# Computational notebook: a minibinder against an actinomycete sigma-70 subunit

The target was RNA polymerase subunit sigma-70 from Actinomycetes; the chain used may be only one domain of it.

Target sequence: MAQVKRRPSAPRATLIGDVVGSRTFADRRALHRRVTAALASVAENAVDAPAFTVGDEFQGAYPTVGLAIDATLTLRLTLAPHVDVRFGLGWGAVTALDEESGIQDGPGWWAARAAIEWTAATQQQPGMTHVRTAFRNDTGAGADPRAVNAALMCRDHLLGSLDERSLRILAGMRAGRTKKELAMEEGISASAVSQRAGRSGLDLLLAVATELREL

Starting minibinder sequence: SEFKKFKKELKKLEEEYKKVAKEAKNFKSPEDIFEAIDQLKEIYKKLYRIIIKIDANKDLTEKEKDELYDSAENLLRAIKKENQKFSEKLEKMQ

Every structure and every change in binding described here was predicted by computation, and none was measured.

## Trp110 and the Thr53–Glu57 stretch

With I51M, this binder was predicted to grip the target better. Residue 51 sits on the binder's helix 2, where Ile51 had packed against the target's Trp110. Met51 kept that contact and also reached the target's Asp105. The longer side chain may have helped by covering more surface. I51M was carried forward into the baseline.

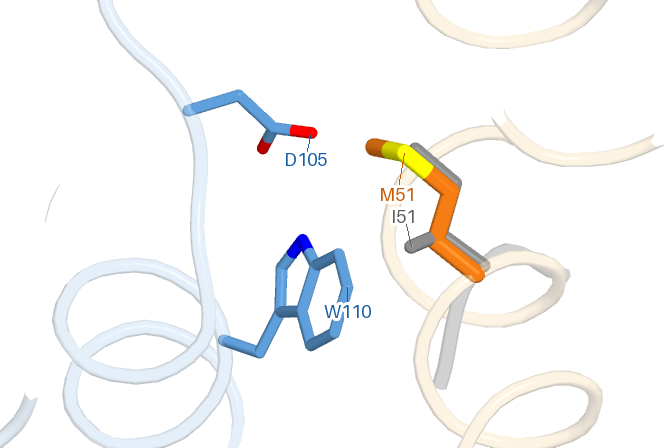
Close-up of I51M, with the old side chain in gray, the new one in orange and the target's Asp105 and Trp110 in blue. Only one of the repeated predictions is pictured each time, with dashes for its possible hydrogen bonds; the text follows the consensus of the predictions, so the two can differ.

It seemed from the model that the N83L variant would bind the target far less strongly than the baseline. Asn83, on the binder's helix 3, had used its side chain to hydrogen-bond to the target's backbone at Thr53 and Gly55, while also packing on Val54. Leu83 kept only the Val54 contact. The likely reason is that leucine, being nonpolar, could not replace those hydrogen bonds. The baseline kept Asn83.

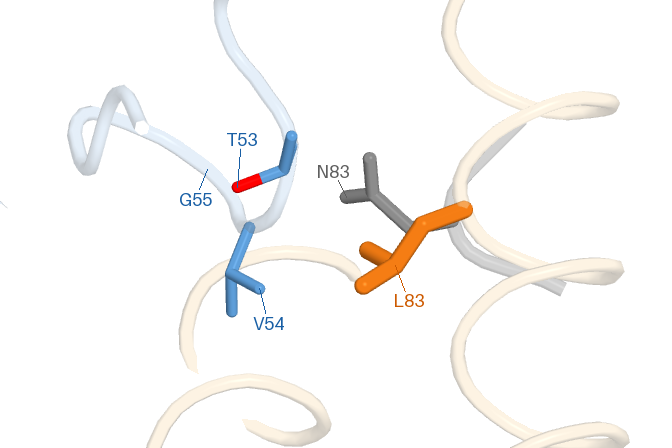
Close-up of N83L beside the target's Thr53, Val54 and Gly55.

If Y44Q went ahead, the baseline was expected to remain by far the better binder of the target. Tyr44, on helix 2, had packed on the target's Val54 and hydrogen-bonded to Glu57 and Gln59. Gln44 still touched Val54 and hydrogen-bonded to Glu57, but the Gln59 bond was gone. Contacts from the binder's Met51, Ile52 and Asp70 were also lost. Losing the aromatic ring was probably costly here. Tyr44 stayed.

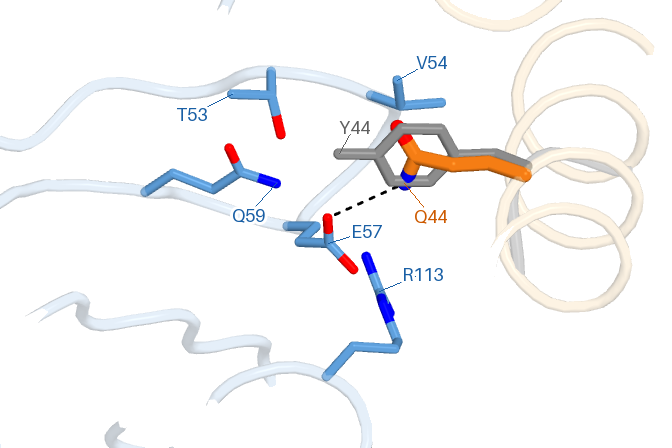
Close-up of Y44Q, with the target's Thr53, Val54, Glu57, Gln59 and Arg113.

With D55E, this binder was predicted to grip the target far worse. Asp55, on helix 2, had packed on the target's Trp110 with its negative charge close to that of Asp138. Glu55 carried the same charge on a longer side chain and still packed on Trp110. Elsewhere, the binder's Met51 and Leu76 lost their contacts with the target's Asp105. These changes don't explain so large a drop. The baseline kept Asp55.

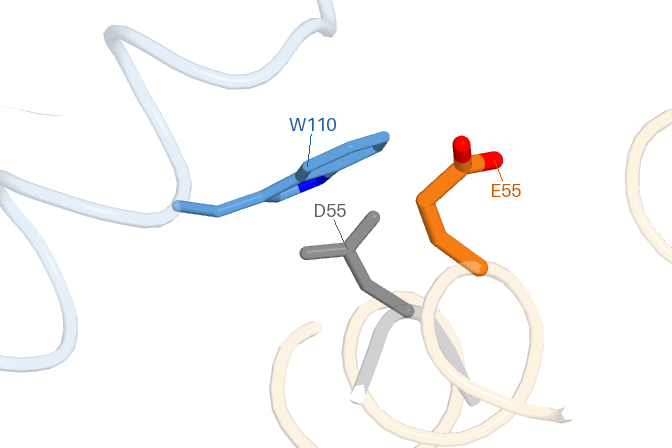
Close-up of D55E beside the target's Trp110.

## Lys41 and its acidic neighbours

It seemed that the L40N + K41M + E42L + K80I variant would bind the target far less strongly than the baseline, by the model's estimate. On helix 2, Leu40 had packed on the target's Val54, Lys41 had paired with Asp18 and Asp56, and Glu42 had paired with Arg23. On helix 3, Lys80 had packed on Ile103. The new side chains were not placed reliably, so their contacts could not be read. Lost charge pairing at 41 and 42 is a plausible cause, but the four edits were never separated. None was kept.

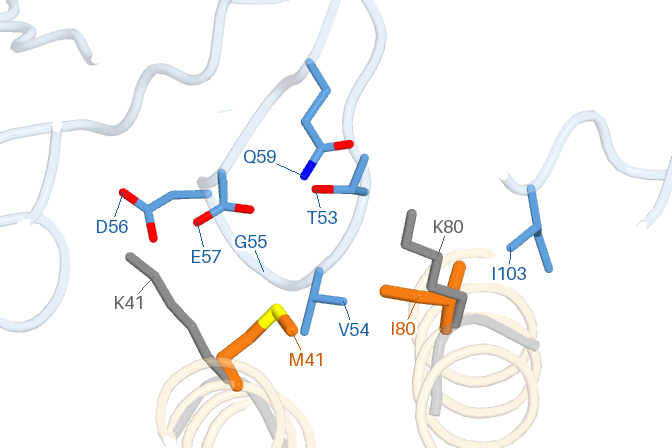
Close-up of K41M and K80I laid onto the earlier design's pose, with the target's Thr53, Val54, Gly55, Asp56, Glu57, Gln59 and Ile103.

If K41R + K45E went ahead, the baseline was predicted to stay the better binder of the target. Arg41 reproduced everything Lys41 had done, with salt bridges to the target's Asp18 and Asp56 and packing on Val54. Lys45, also on helix 2, had been only marginally in contact with Arg113 and Glu117, and Glu45 held no steady contact. The neighbouring binder residue Arg49 lost its salt bridge to Glu117. A new negative charge near Glu117 may have been unwelcome, though the pair was not tested apart. Both lysines stayed.

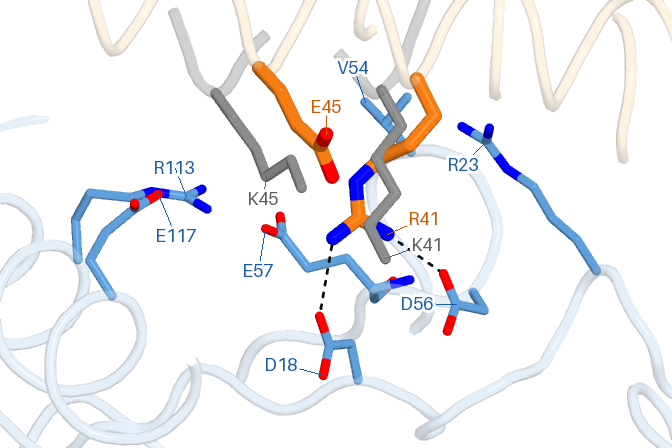
Close-up of K41R and K45E, with the target's Asp18, Arg23, Val54, Asp56, Glu57, Arg113 and Glu117.

## From Trp110 across to Leu97 and Ile103

With D55H + R77V, this binder was predicted to grip the target better. His55 packed on the target's Pro107 as well as Trp110, and hydrogen-bonded to Asp138, which Asp55 had faced with like charge. On helix 3, Arg77 had hydrogen-bonded to the backbone of the target's Leu97; Val77 gave that up but still packed on Leu97 and Ile103. Removing a negative charge near Asp138 probably helped, although the two edits were not separated. Both joined the baseline.

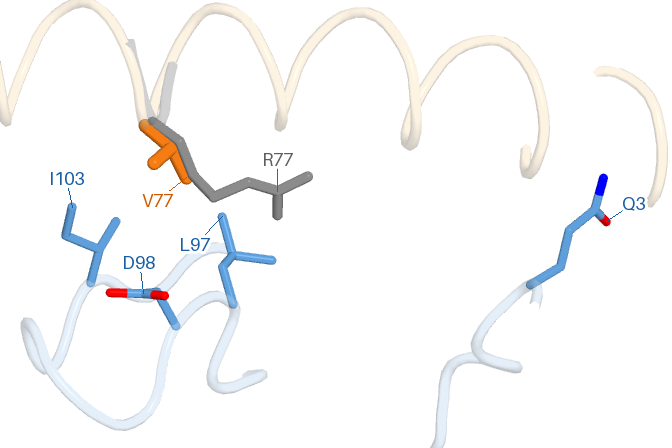
Close-up of R77V, with the target's Gln3, Leu97, Asp98 and Ile103.

## Helix 2 along Val54 and Arg113

It seemed that the K41M + K45R + E73R + Q94E variant would bind the target far less strongly than the baseline, as modelled. Met41 packed on the target's Val54 and Gly55 but lost the salt bridges to Asp18 and Asp56. Arg45 paired with Asp18 but sat near Arg86. On helix 3, Glu73 had paired with Arg6; Arg73 instead faced Arg6 with like charge, while pairing with Asp105. In the C-terminal loop, Glu94 added a salt bridge to Arg29. The lost and reversed charges at 41 and 73 may have outweighed the new pairs, but no single edit can be blamed. The baseline was unchanged.

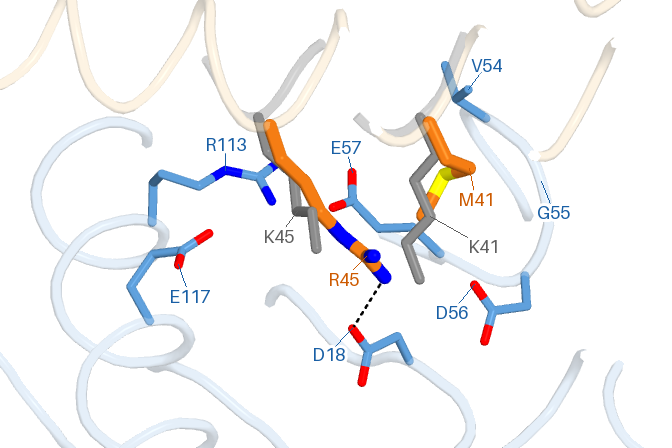
Close-up of K41M and K45R, with the target's Asp18, Val54, Gly55, Asp56, Glu57, Arg113 and Glu117.

If Y48G + E91N went ahead, the baseline was expected to be matched as a binder of the target. Tyr48, on helix 2, had packed on the target's Trp110 and Arg113; Gly48, with no side chain, was left just grazing Arg113. Residue 91, on helix 3, had no steady target contact before or after. The binder's Tyr44 gained hydrogen bonds to Glu57 and Gln59, which may have offset the lost ring. With no predicted gain, neither edit was taken up.

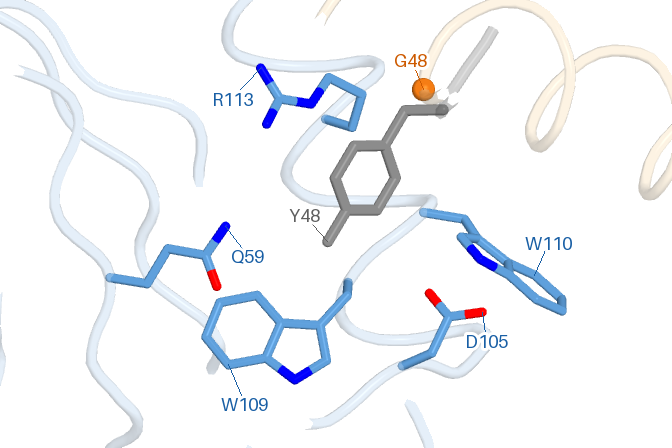
Close-up of Y48G, with the target's Gln59, Asp105, Trp109, Trp110 and Arg113.

With Y17V + F34E + K41Y + Y48G, this binder was predicted to grip the target far worse. Residue 17, on helix 1, touched nothing on the target either way. Phe34, on helix 2, had packed on Arg28 and Arg29, whereas Glu34 packed on Arg28 alone. Tyr41 hydrogen-bonded to Asp18 and packed on Val54, Gly55 and Glu57, but could not form the salt bridges of Lys41. That missing positive charge is a likely contributor, not a proven one. Met51 also lost its contacts with Asp105 and Trp110. All four edits were dropped.

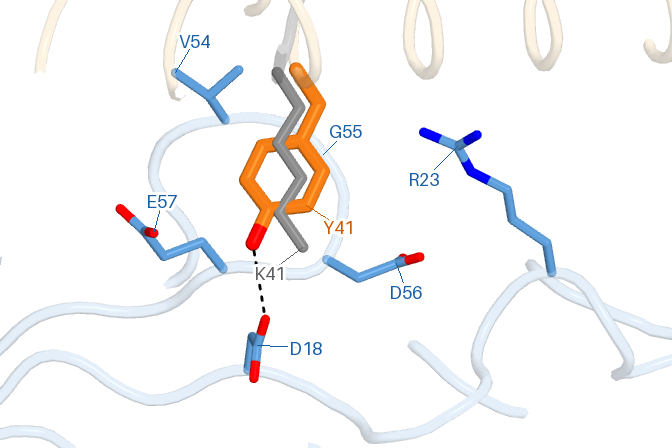
Close-up of K41Y, with the target's Asp18, Arg23, Val54, Gly55, Asp56 and Glu57.

It seemed that the Y44F + Y48G + M51E + E62Q variant would bind the target more strongly than the baseline, according to the prediction. Phe44 packed on the target's Val54 and Glu57, and Gly48 again did little more than graze Arg113. Glu51 hydrogen-bonded to Trp110 and packed on it, despite sitting near the like-charged Asp105. Residue 62, on helix 3, had no steady contact in either form. Keeping an aromatic ring at 44 probably suited Val54, but the gain belongs to the set. All four edits entered the baseline.

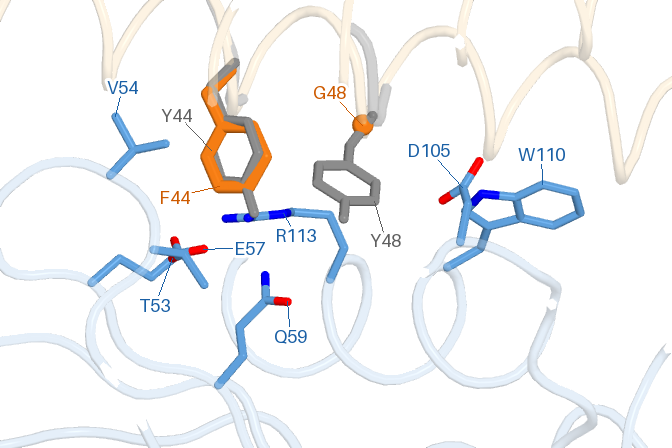
Close-up of Y44F and Y48G, with the target's Thr53, Val54, Glu57, Gln59, Asp105, Trp110 and Arg113.

If L40A + F44L + E51V + K80A went ahead, the baseline was predicted to remain by far the better binder of the target. Ala40 hardly met Val54, where Leu40 had packed. Leu44 kept Val54 but lost Glu57; Val51 kept its packing on Trp110 but lost the hydrogen bond; Ala80 kept Ile103 but lost Thr53. The binder's Asn83 also lost its hydrogen bond to the backbone of Gly55. Smaller side chains probably left the surface less well covered, though the edits' shares are unknown. None was kept.

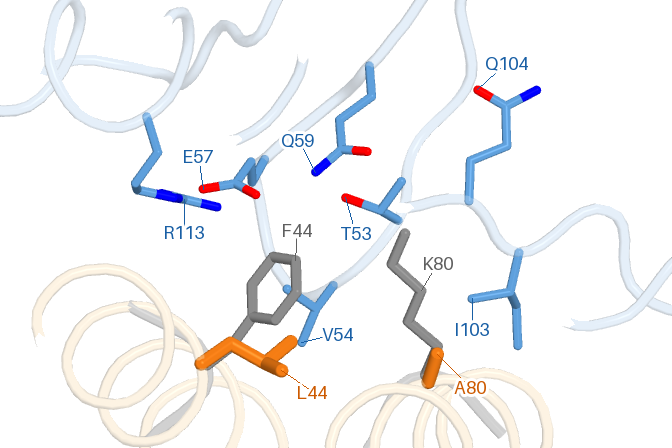
Close-up of F44L and K80A, with the target's Thr53, Val54, Glu57, Gln59, Ile103, Gln104 and Arg113.

## The arginine patch, Asp105 and the outer helix faces

With I52V + E73Q, this binder was predicted to grip the target about the same. Val52, on helix 2, still packed on the target's Trp110, Arg113 and Ala114, as Ile52 had. Gln73 lost the salt bridge to Arg6, but hydrogen-bonded to Lys5 and Asp105 and no longer put a negative charge beside Asp105. Those losses and gains may have balanced. The baseline kept Ile52 and Glu73.

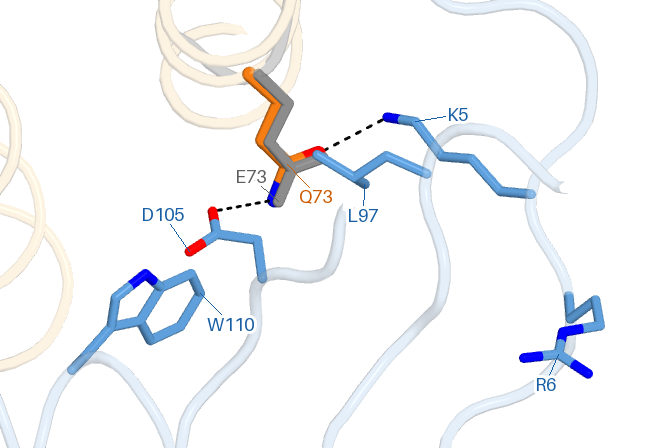
Close-up of E73Q, with the target's Lys5, Arg6, Leu97, Asp105 and Trp110.

It seemed that the F34Q + E73Q variant would bind the target about as strongly as the baseline, in the model's view. Gln34 packed on Arg28 but not Arg29, and the backbone hydrogen bond from the binder's Leu90 to Arg29 disappeared. Gln73 again gave up Arg6 and hydrogen-bonded to Asp105. Trading repulsion at Asp105 for the lost salt bridge may have left little net change. Neither edit was adopted.

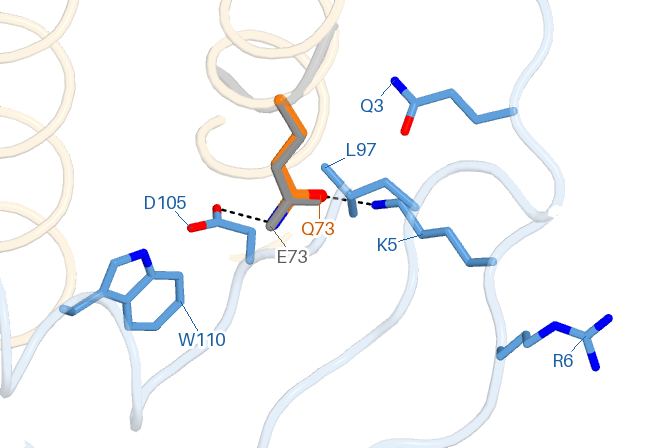
Close-up of E73Q, with the target's Gln3, Lys5, Arg6, Leu97, Asp105 and Trp110.

If F34N + D38K + R49K + L90Q went ahead, the baseline was expected to stay the better binder of the target. Asp38, on helix 2, had paired with the target's Arg23 and Arg28; Lys38 held no steady contact. Asn34 and Gln90 also lost their hold on the arginine patch, while Lys49 preserved the salt bridge to Glu117. Reversing the charge at 38 beside arginines is the likeliest problem, but the four edits came together. The baseline was unchanged.

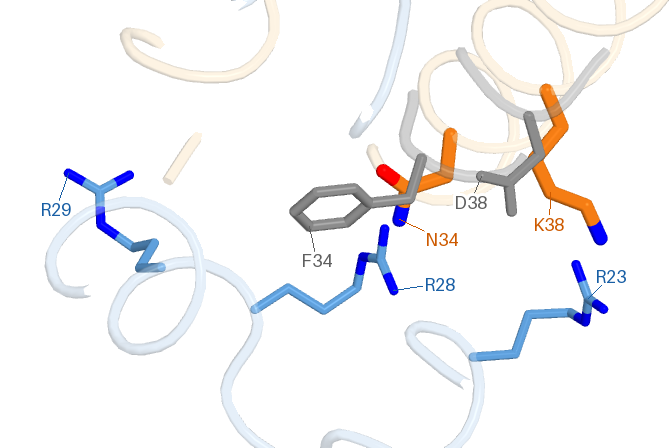
Close-up of D38K and F34N, with the target's Arg23, Arg28 and Arg29.

With E31A, this binder was predicted to grip the target about the same. Residue 31, on helix 2, had no steady target contact as glutamate and none as alanine. With nothing made or broken at the interface, a flat result is unsurprising. Glu31 stayed.

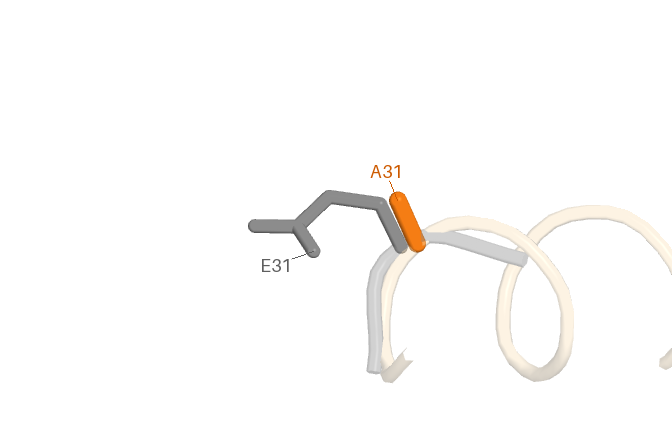
Close-up of E31A, with no target residue near enough to be drawn.

It seemed that the E51K variant would bind the target less strongly than the baseline, if the prediction holds. Lys51 formed a salt bridge with the target's Asp105 and packed on both Asp105 and Trp110, but lost Glu51's hydrogen bond to Trp110. Elsewhere, the binder's Lys81 lost its salt bridge to Asp98. Opposite charges at Asp105 looked favorable, so the contacts don't clearly explain the decline. Glu51 stayed.

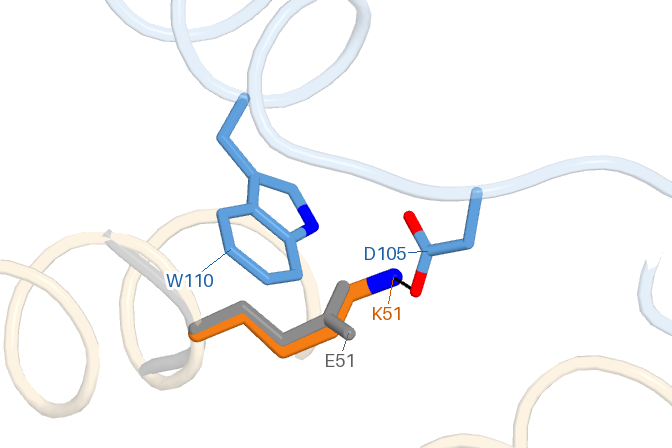
Close-up of E51K, with the target's Asp105 and Trp110.

If E91N went ahead, the baseline was predicted to be matched as a binder of the target. Neither Glu91 nor Asn91 made steady contact with the target, which probably explains the flat result. Glu91 was retained.

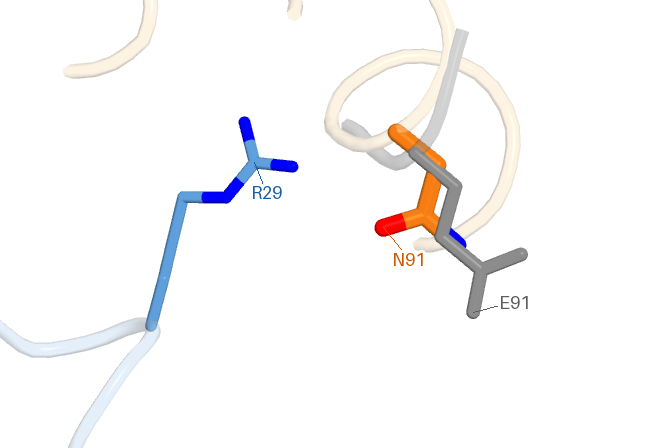
Close-up of E91N, with the target's Arg29.

## The final complex

The overall best was the baseline carrying Y44F, Y48G, I51E, D55H, E62Q and R77V relative to the start. It was predicted to bind far more strongly than the starting design.

Final design sequence: SEFKKFKKELKKLEEEYKKVAKEAKNFKSPEDIFEAIDQLKEIFKKLGRIEIKIHANKDLTQKEKDELYDSAENLLVAIKKENQKFSEKLEKMQ

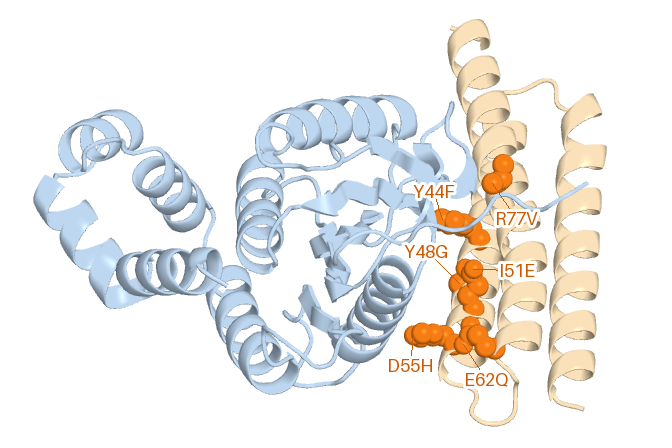
The whole final complex, with the target in pale blue, the binder in pale orange and the side chains that differ from the start as orange spheres.

## What this target wants from a binder

The predictions favor two helices that match a surface of mixed character. Position 83 has the clearest demand: a polar side chain such as asparagine, able to hydrogen-bond to the target's backbone at Thr53 and Gly55. Leucine there was expected to be very costly.

Position 44 calls for an aromatic ring against Val54. Tyrosine and phenylalanine both appeared in strong designs, glutamine alone was predicted to be far worse, and leucine appeared only in a poor set. Leucine at 40 seems a sensible partner, though its replacements were always tested in company.

Position 41 suits a positive charge facing Asp18 and Asp56. Methionine and tyrosine there came only in sets predicted to be far worse; arginine kept the contacts, but its set also fell short. At the arginine patch, an acidic residue at 38 looks right for Arg23 and Arg28, and lysine is best avoided, again with the doubt that comes from combined edits.

Near Trp110, histidine at 55 is favored over an acidic side chain close to Asp138. At 51, methionine improved on isoleucine, and glutamate worked within a successful set; lysine did worse than glutamate despite its salt bridge to Asp105, a warning against judging by charge pairing alone. Valine at 77 is enough to pack on Leu97 and Ile103.

Some positions seem forgiving. Glycine was tolerated at 48, glutamine at 73 came through twice in sets with little predicted change, and positions 31 and 91 barely mattered. Effort is better spent on 83, 44, 41, 51 and 55, while avoiding lost polar contacts at 83, a missing ring at 44, and like charges set against the target's arginines or Asp138.